# Reshaping a nanobody against a helix-turn-helix protein

A phenylalanine projects from one helix of the target, the only aromatic ring in a site otherwise made largely of small residues, methionines and charged side chains. The target is a helix-turn-helix domain-containing protein from the Terrabacteria group, and the binder is a nanobody. Every structure and every effect on binding described here is computed, not measured.

Target sequence: MADELEAAFGQVVRQLRESKGMSQEELSFACGRHRTYISLIERGKNSPSMRTLWMLADALGVRPDELVRVTVDRLGG

Starting nanobody: QVQLVETGGGLVQPGGSLRLSCTASGFSLSDYLNTWYRQAPGKQRELVAVILQSSGITNYTDSVRGRFTISRDNTKNMVYLQMNSLKPEDTAVYYCNVLGGNSWGQGTQVTVSS

A model of the two together, with the target as the first chain:
């Protein structure tokens, strides 16, 4: 479950980031994180805190609940 | 038609200050993450500062943190970069954009030299 969750979330982040034309480094910068942060998230290696979730959503131009909702859909559920 | 116009650059002594301005036409800057980039001769364009759309939280590249301040005025559709304690290493053409944007203005030259 945990590995599937982080992987699904990472895929959602990747899809949204690419749709906005952002590099992983640009999104990491917008979140105030190290330049490799988004790469780790997208590969399912890290879970964001709630605060980071809000920042990711802001940087991606979506609501935080949309990130969660699309992740749930990807998990089948 | 989308255009970004940067102004406010110039020649300044080390330790000096400049305030750059960015205006946009054809869209509202408040709908996007607003960024400043810079490009020194022979180098790739780099991110300098960002201001987030909803929260207004800012972030900066390490070399300018504490010296530069990004801000925006939504009523004028303008974004600013206040640059204090300027160093020769800050010499570059400065561009504003939205994060991930592919449309670039001419930029504004900042030269820090004694």
């Amino acid at each position: 479950m945990a590995d599937e969750l982080e992987a699904a979330f990472g895929q959602v982040v990747r899809q949204l980031r690419e749709s906005k034309g952002m590099s992983q480094e640009e999104l990491s910068f917008a979140c105030g994180r190290h330049r490799t942060y988004i790469s780790l998230i997208e590969r399912g290696k890290n879970s964001p805190s709630m605060r980071t979730l809000w920042m990711l959503a802001d940087a991606l131009g979506v609501r935080p609940d949309e990130l969660v909702r699309v992740t749930v859909d990807r998990l089948g559920g | 038609q989308v255009q970004l116009v940067e102004t406010g650059g110039g020649l300044v002594q080390p330790g000096g200050s400049l305030r750059l301005s960015c205006t946009a036409s054809g869209f509202s800057l408040s709908d996007y993450l607003n960024t400043w980039y810079r490009q020194a001769p022979g180098k790739q364009r780099e991110l300098v500062a960002v201001i987030l759309q909803s929260s207004g939280i800012t972030n900066y590249t390490d070399s300018v943190r504490g010296r530069f301040t990004i801000s925006r005025d939504n009523t004028k559709n303008m974004v600013y970069l206040q640059m204090n304690s300027l160093k020769p290493e800050d010499t570059a053409v400065y561009y504003c954009n939205v994060l991930g944007g592919n449309s670039w203005g001419q930029g504004t030259q900042v030269t820090v030299s004694s």

Numbering runs sequentially along each chain, without an antibody scheme. In the starting model, the nanobody's Leu47 and Val50 rest against that ring, target Phe29, while its Tyr37 hydrogen-bonds to target Glu26. CDR2 stretches across to target Asp58, CDR1 meets Ala59, and CDR3 covers Met22 and Glu26. This design is the first lead.

## Step 1: V50I

The nanobody's Val50, in CDR2, lies against target Phe29, and isoleucine lengthens it by one carbon. The replacement is disfavored by the calculation. The variant has no reliable placement on the target, possibly because there is little spare room beside the ring.

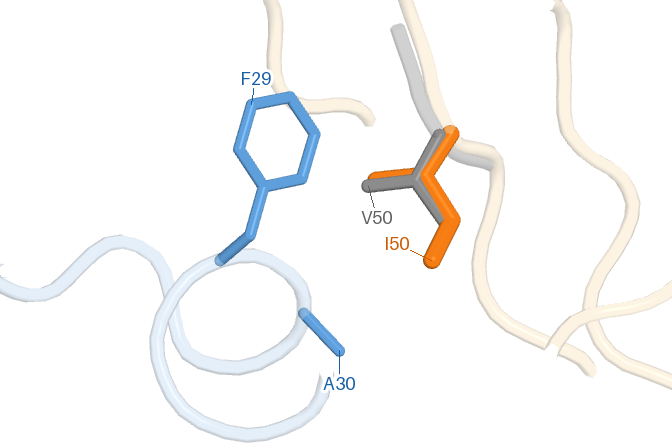
V50I near Phe29 and Ala30, with the old side chain in gray, the new one in orange and the target's residues in blue. Throughout, dashed lines are the polar contacts of just the one model drawn; only those that persist from model to model count as bonds in the text.

## Step 2: L33K and Q53D

Two charges enter the nanobody, replacing Leu33, which contacts target Ala59, and Gln53, which grazes Asp58 and Gly61. The pair is predicted to be deleterious, and no dependable binding geometry emerges. Lysine may be uncomfortable against an alanine, or the new aspartate may repel target Asp58, but the two effects cannot be separated.

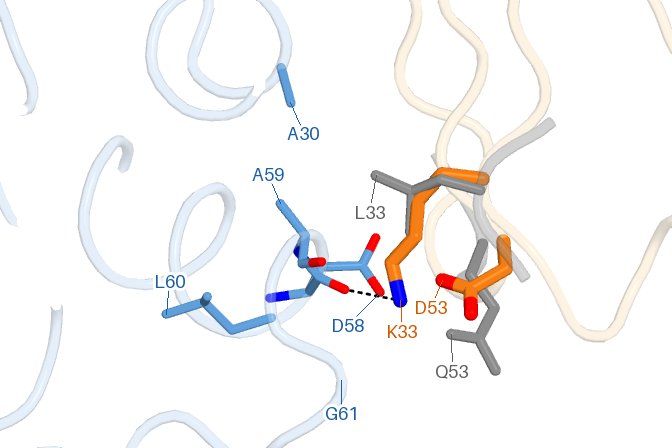
L33K and Q53D, shown with target Ala30, Asp58, Ala59 and Gly61.

## Step 3: L52N

Leu52 of CDR2 spans target Ala30 and Asp58, and asparagine offers a polar group of similar size. This variant is a poorer predicted binder, so the starting design remains the current lead. Its position on the target is uncertain, but a likely cost is the loss of nonpolar cover over Ala30.

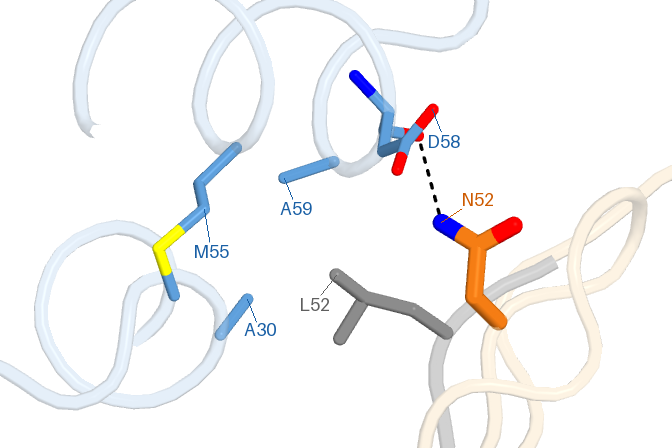
L52N among target Ala30, Met55, Asp58 and Ala59.

## Step 4: V50W

The nanobody's Val50, next to target Phe29, now becomes tryptophan. The modelled interface deteriorates sharply, leaving no trustworthy pose. Aromatic rings can stack well when they have space, but both larger residues tried here fare worse than valine, the largest by the most, which suggests a tight fit.

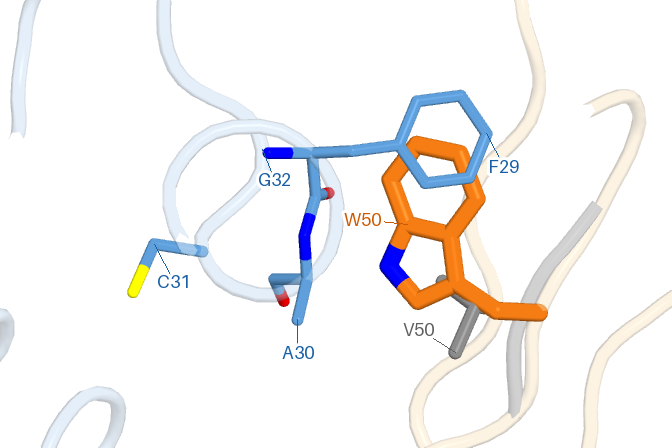
V50W laid onto the earlier design's pose, beside target Phe29, Ala30, Cys31 and Gly32.

## Step 5: I57V

Ile57 in CDR2 only brushes target Met55, and valine trims it by a carbon. The replacement is predicted to be neutral and is not kept. Valine makes the same glancing contact, so the missing carbon probably contributes little.

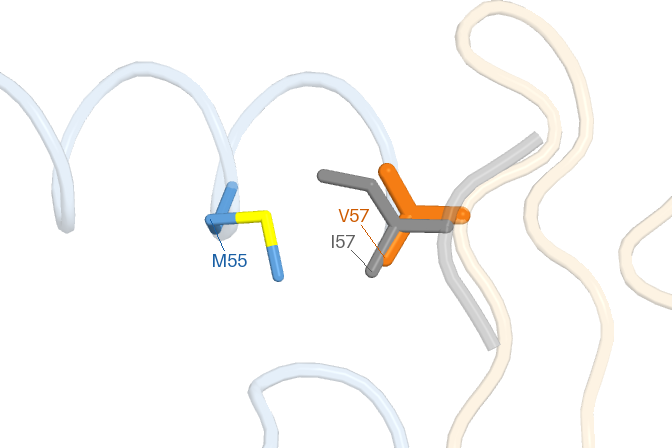
I57V beside target Met55.

## Step 6: L52R and L99K

Two nanobody leucines become basic: Leu52, over target Ala30 and Asp58, and Leu99 of CDR3, over Met22 and Glu26. Predicted binding is essentially unchanged, and the current lead stands.

Arg52 lies along target Asp58, forms a salt bridge with it and hydrogen-bonds to the Ala30 backbone, whereas Lys99 merely skims target Lys20 and Gly21. Elsewhere in the nanobody, Leu33 shifts from target Ala59 to Met22 and Ala30, Val50 gains contact with Ala30, and Ser54 loses its backbone bond to Asp58. Gains and losses may simply cancel.

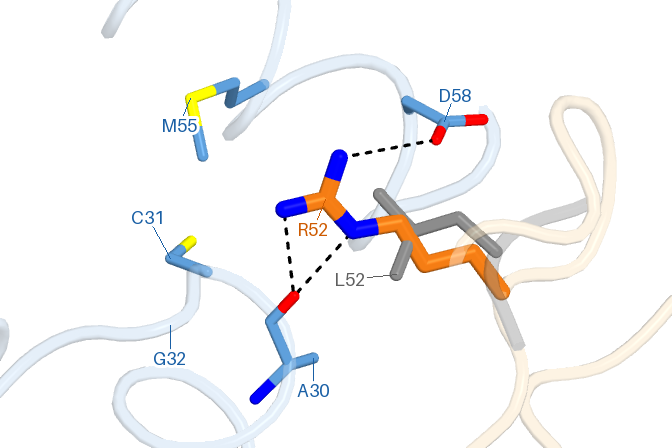
L52R with target Ala30, Cys31, Gly32, Met55 and Asp58.

## Step 7: N59M

The nanobody's Asn59 hydrogen-bonds to the backbone of target Phe29 and sits against Gly32. Methionine in its place is predicted to diminish binding greatly, and the complex can no longer be modelled with confidence. A target helix ends here, and backbone carbonyls at such an end plausibly need a polar partner, a role for which methionine is poorly suited.

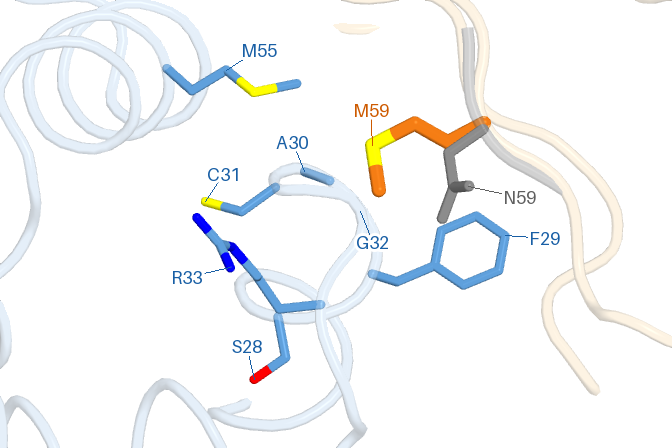
N59M laid onto the earlier design's pose, with target Ser28 through Arg33 and Met55.

## Step 8: S54H and I57L

In CDR2, histidine replaces Ser54, whose backbone bonds to target Asp58, and leucine replaces Ile57, at the fringe of target Met55. The calculation shows no clear preference, and neither is carried forward. His54 retains the backbone bond and leans on Asp58, while Leu57 meets Met55 more fully. The added contact evidently brings no net benefit.

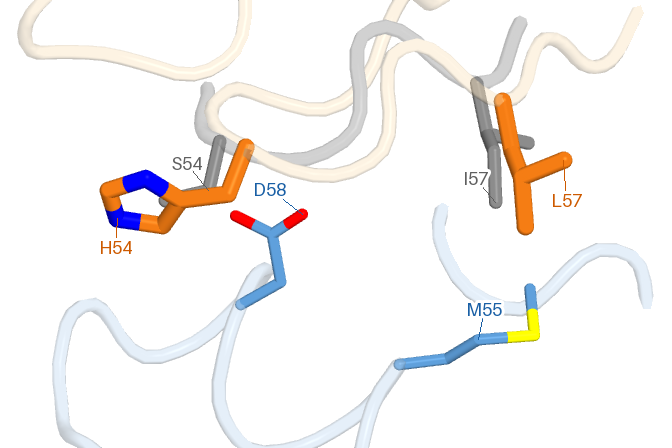
S54H and I57L with target Met55 and Asp58.

## Step 9: L33H

Leu33 of CDR1, resting on target Ala59, is replaced by histidine. The modelled interface improves, and this variant becomes the current lead.

His33 keeps the contact with Ala59 and adds a hydrogen bond to its backbone. An alanine offers little side chain to grip but leaves its main chain accessible, which probably suits a compact polar ring. The gain comes even though the nanobody's Ser54 and Ser55 lose their backbone bonds to target Asp58.

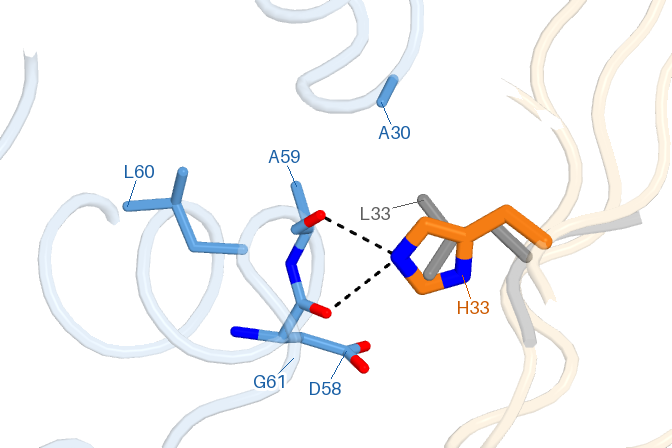
L33H near target Ala30, Asp58, Ala59, Leu60 and Gly61.

## Step 10: L52W and N59G

Tryptophan replaces the nanobody's Leu52, which covers target Ala30 and Asp58. Glycine replaces its Asn59, which in the current lead bonds to the backbone of target Ala30 and touches Gly32. The combination is strongly disfavored by the calculation and yields no convincing pose. Crowding at position 52, loss of the amide at 59, or both could be responsible.

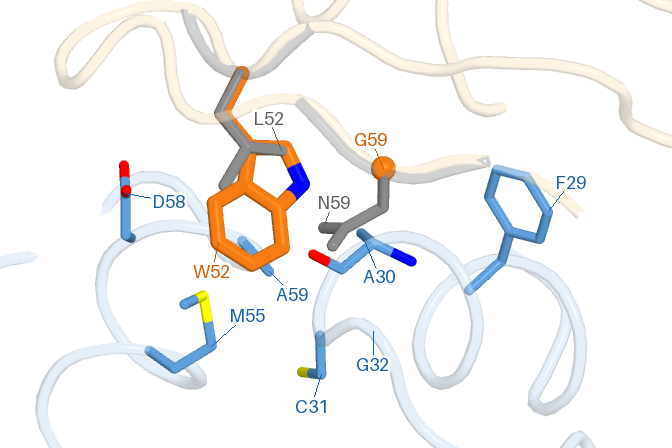
L52W and N59G laid onto the earlier design's pose, near target Phe29, Ala30, Gly32 and Asp58.

## Step 11: L99I

Leu99 in CDR3, lying across target Met22 and Glu26, is exchanged for its isomer. The effect is predicted to be neutral, so leucine stays. Ile99 reaches the same residues, although the nanobody's Asn59 loses its bond to the target Ala30 backbone. This patch seems indifferent to where the side chain branches.

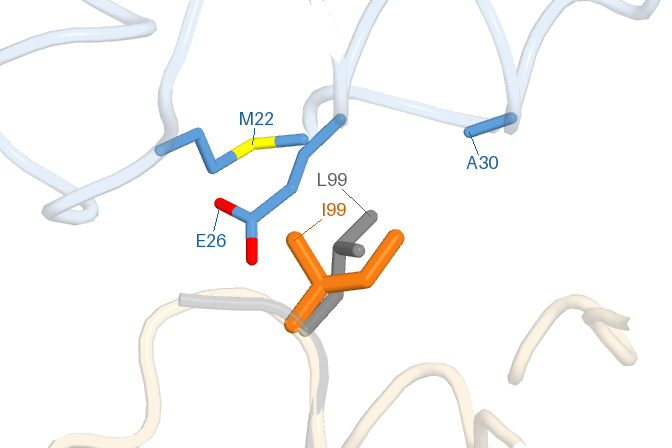
L99I with target Met22, Glu26 and Ala30.

## Step 12: N59L

Leucine takes the place of the nanobody's Asn59, the partner of target Gly32 and the Ala30 backbone. The result is a much poorer predicted binder, with no well-defined docking position. Leucine is close to asparagine in size and shape, so the lost polarity is a likelier cause than bulk.

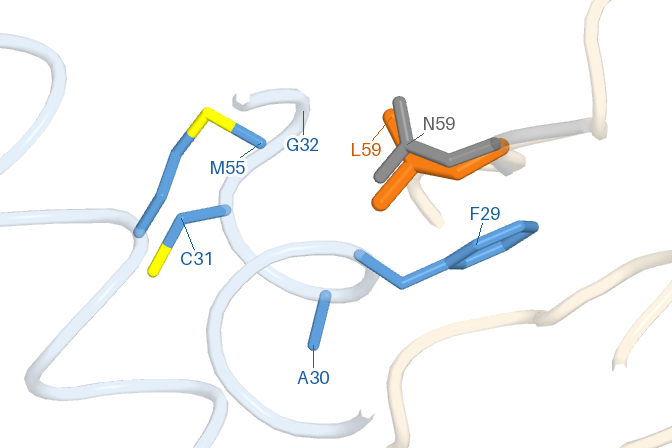
N59L beside target Phe29, Ala30, Cys31, Gly32 and Met55.

## Step 13: H33N

The nanobody's His33, which touches target Ala59 and bonds to its backbone, becomes asparagine. The modelled interface is about as good as before, and histidine is retained.

Asn33 preserves the hydrogen bond but gives up the packing. Meanwhile the nanobody's Leu52 reaches target Ala59, and its Ser54 and Ser55 regain their backbone bonds to Asp58. A smaller residue at 33 may let CDR2 settle closer, making up for the lost contact.

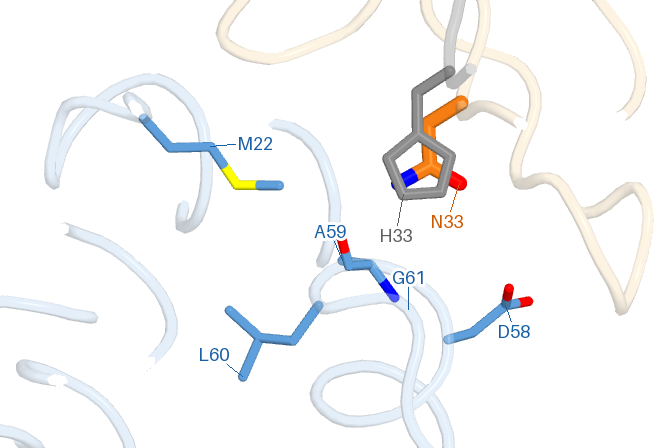
H33N near target Met22, Asp58, Ala59, Leu60 and Gly61.

## Step 14: G100W

Gly100 of CDR3 lies just within reach of target Lys20, Gly21, Met22 and Glu26. A tryptophan here is predicted to be highly deleterious.

The indole does settle against Lys20 and Met22, but across the interface the nanobody's Asn59 loses both its bond to target Ala30 and its contact with Gly32. The bulky ring may lever the nanobody away from a more valuable patch, or the loop may need the flexibility of glycine.

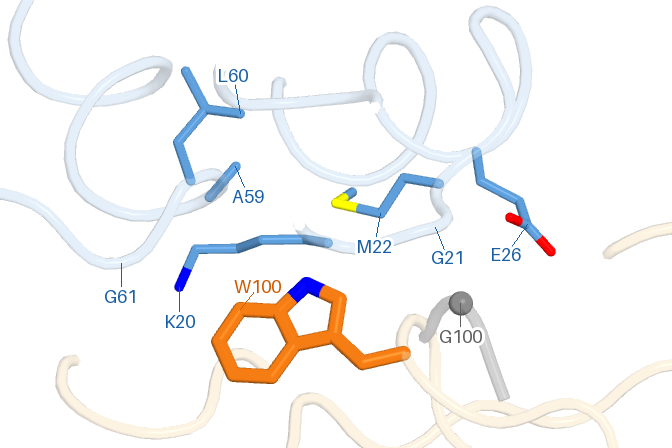
G100W with target Lys20, Gly21, Met22 and Glu26 among its neighbours.

## Step 15: N59Q

The nanobody's Asn59, against target Gly32 and the Ala30 backbone, is lengthened by one methylene to glutamine. This replacement is predicted to boost binding and joins His33 in the current lead.

Gln59 lies against target Phe29, Ala30 and Gly32, and that broader fit may account for the gain. It shows no steady hydrogen bond, however, so the bond made by asparagine is not essential. An amide seems to suit this backbone-rich surface, although the contacts alone do not explain why glutamine and the similarly long methionine differ so much.

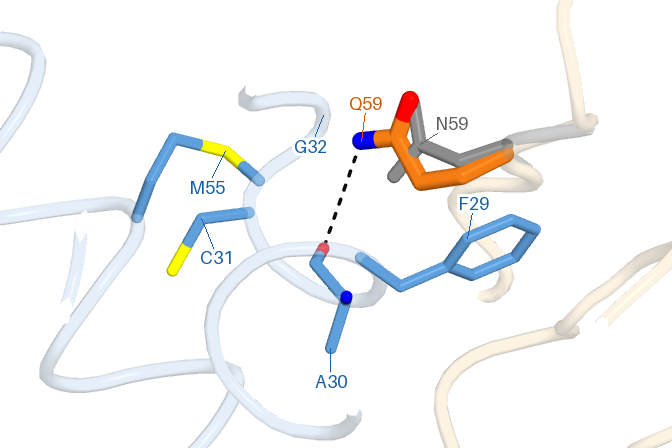
N59Q beside target Phe29, Ala30, Cys31, Gly32 and Met55.

## Step 16: H33Y

His33 in CDR1, still touching target Ala59 and bonded to its backbone, is replaced by tyrosine. The modelled interface deteriorates markedly.

Yet Tyr33 contacts target Asp58 and Ala59 and hydrogen-bonds to the backbone of each, and the nanobody's Ser54 gains a bond to Asp58. These contacts do not explain the result. The larger ring may introduce strain or bury polar groups at a cost.

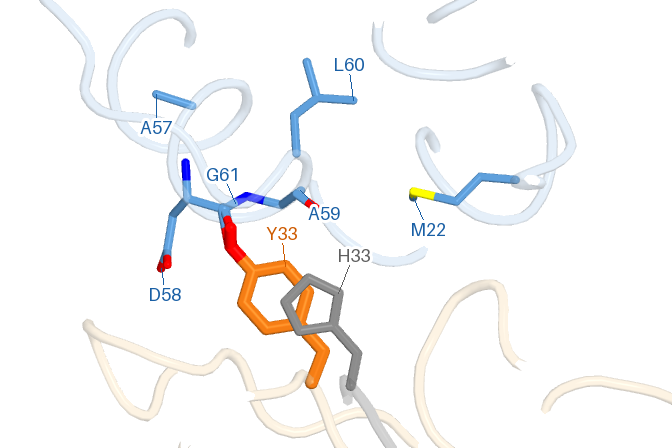
H33Y with target Met22 and Ala57 through Gly61.

## Step 17: H33V and S54R

Valine replaces the nanobody's His33, the partner of target Ala59, and arginine replaces Ser54, which has no persistent target contact in the current lead. The pair is favored by the calculation, and both are carried forward alongside Gln59.

Val33 touches Ala59 without a hydrogen bond. Arg54 bonds through its own backbone to target Asp58 and also hydrogen-bonds to the backbone of Val62, in the loop beyond the helix. The nanobody's Val50 now meets target Ala30, its Leu52 meets Ala59, and its Gln53 backbone bonds to Asp58. A small residue at 33 may let CDR2 close in while arginine extends its reach, but neither replacement is tested alone, so neither can take the credit.

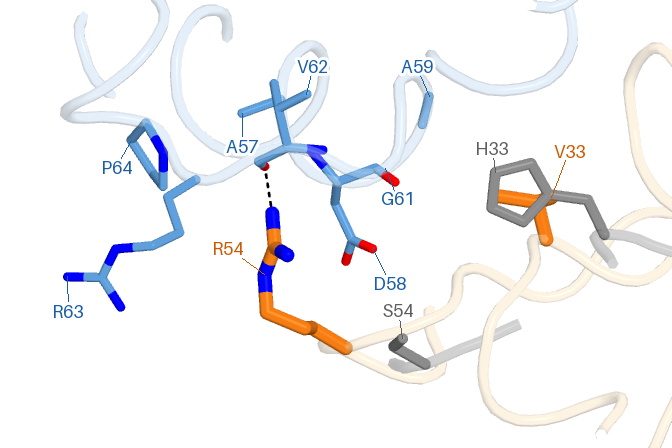
H33V and S54R with target Asp58, Ala59 and Gly61 through Pro64.

## Step 18: V33Y and S55D

The nanobody's Val33, on target Ala59, becomes tyrosine, and Ser55, which bonds to target Asp58 through both backbone and hydroxyl, becomes aspartate. Together they are predicted to diminish binding severely, and the current lead is unchanged.

No reliable complex is obtained. Tyrosine at 33 is already disfavored on its own in step 16, and Asp55 would put a carboxylate where a hydroxyl faces the target's acid, so both may contribute.

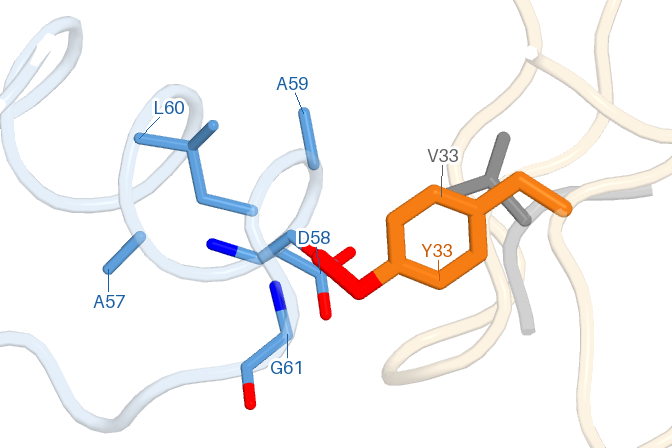
V33Y near target Ala57, Asp58, Ala59, Leu60 and Gly61.

## The resulting design

The best design comes from step 17 and differs from the start by L33V, S54R and N59Q. It is a far better predicted binder than the starting nanobody, and its interface is modelled with confidence.

Final nanobody: QVQLVETGGGLVQPGGSLRLSCTASGFSLSDYVNTWYRQAPGKQRELVAVILQRSGITQYTDSVRGRFTISRDNTKNMVYLQMNSLKPEDTAVYYCNVLGGNSWGQGTQVTVSS

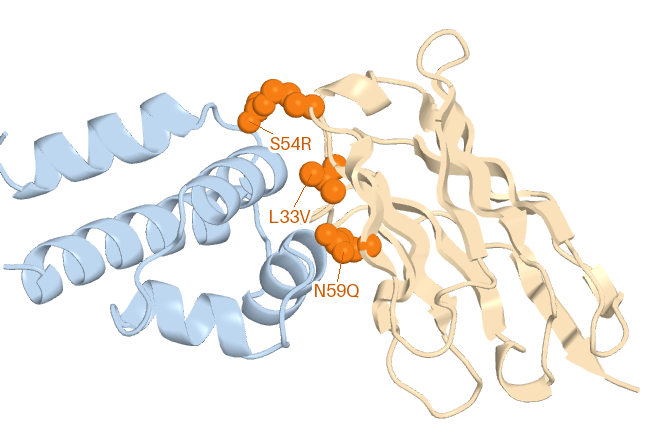
The whole final complex, with the target in pale blue, the nanobody in pale orange and the side chains from L33V, S54R and N59Q as orange spheres.

## What this target wants from a binder

The predictions favor a close fit of modest side chains around target Phe29 and Ala30, supplied by the nanobody's Leu47, Val50, Leu52, Gln59 and Thr61. Valine is preferred to larger residues at 50. Leucine suits 52 better than asparagine does, and arginine is tolerated there in the one pairing tried. At 59 the preference is for an amide, with glutamine ahead of asparagine.

Target Asp58 is the polar anchor in the models, held by the backbone of nanobody residues 53 to 55 and the Ser55 hydroxyl. Beside it, target Ala59 is best met by a compact residue at nanobody position 33: histidine, asparagine or, in the most favored combination, valine together with Arg54. On the other flank, the nanobody's Tyr37 bonds to target Glu26, and either leucine or isoleucine at 99 covers Met22 and Glu26. Nanobody position 57, by target Met55, accepts conservative aliphatic changes.

The predictions argue against tryptophan at nanobody positions 50 and 100, tyrosine at 33, and methionine or leucine at 59. Acidic residues facing target Asp58 also look unfavorable, although that evidence comes only from paired replacements. Added contact is not enough on this surface, where the calculation favors side chains that fit while leaving CDR2 seated.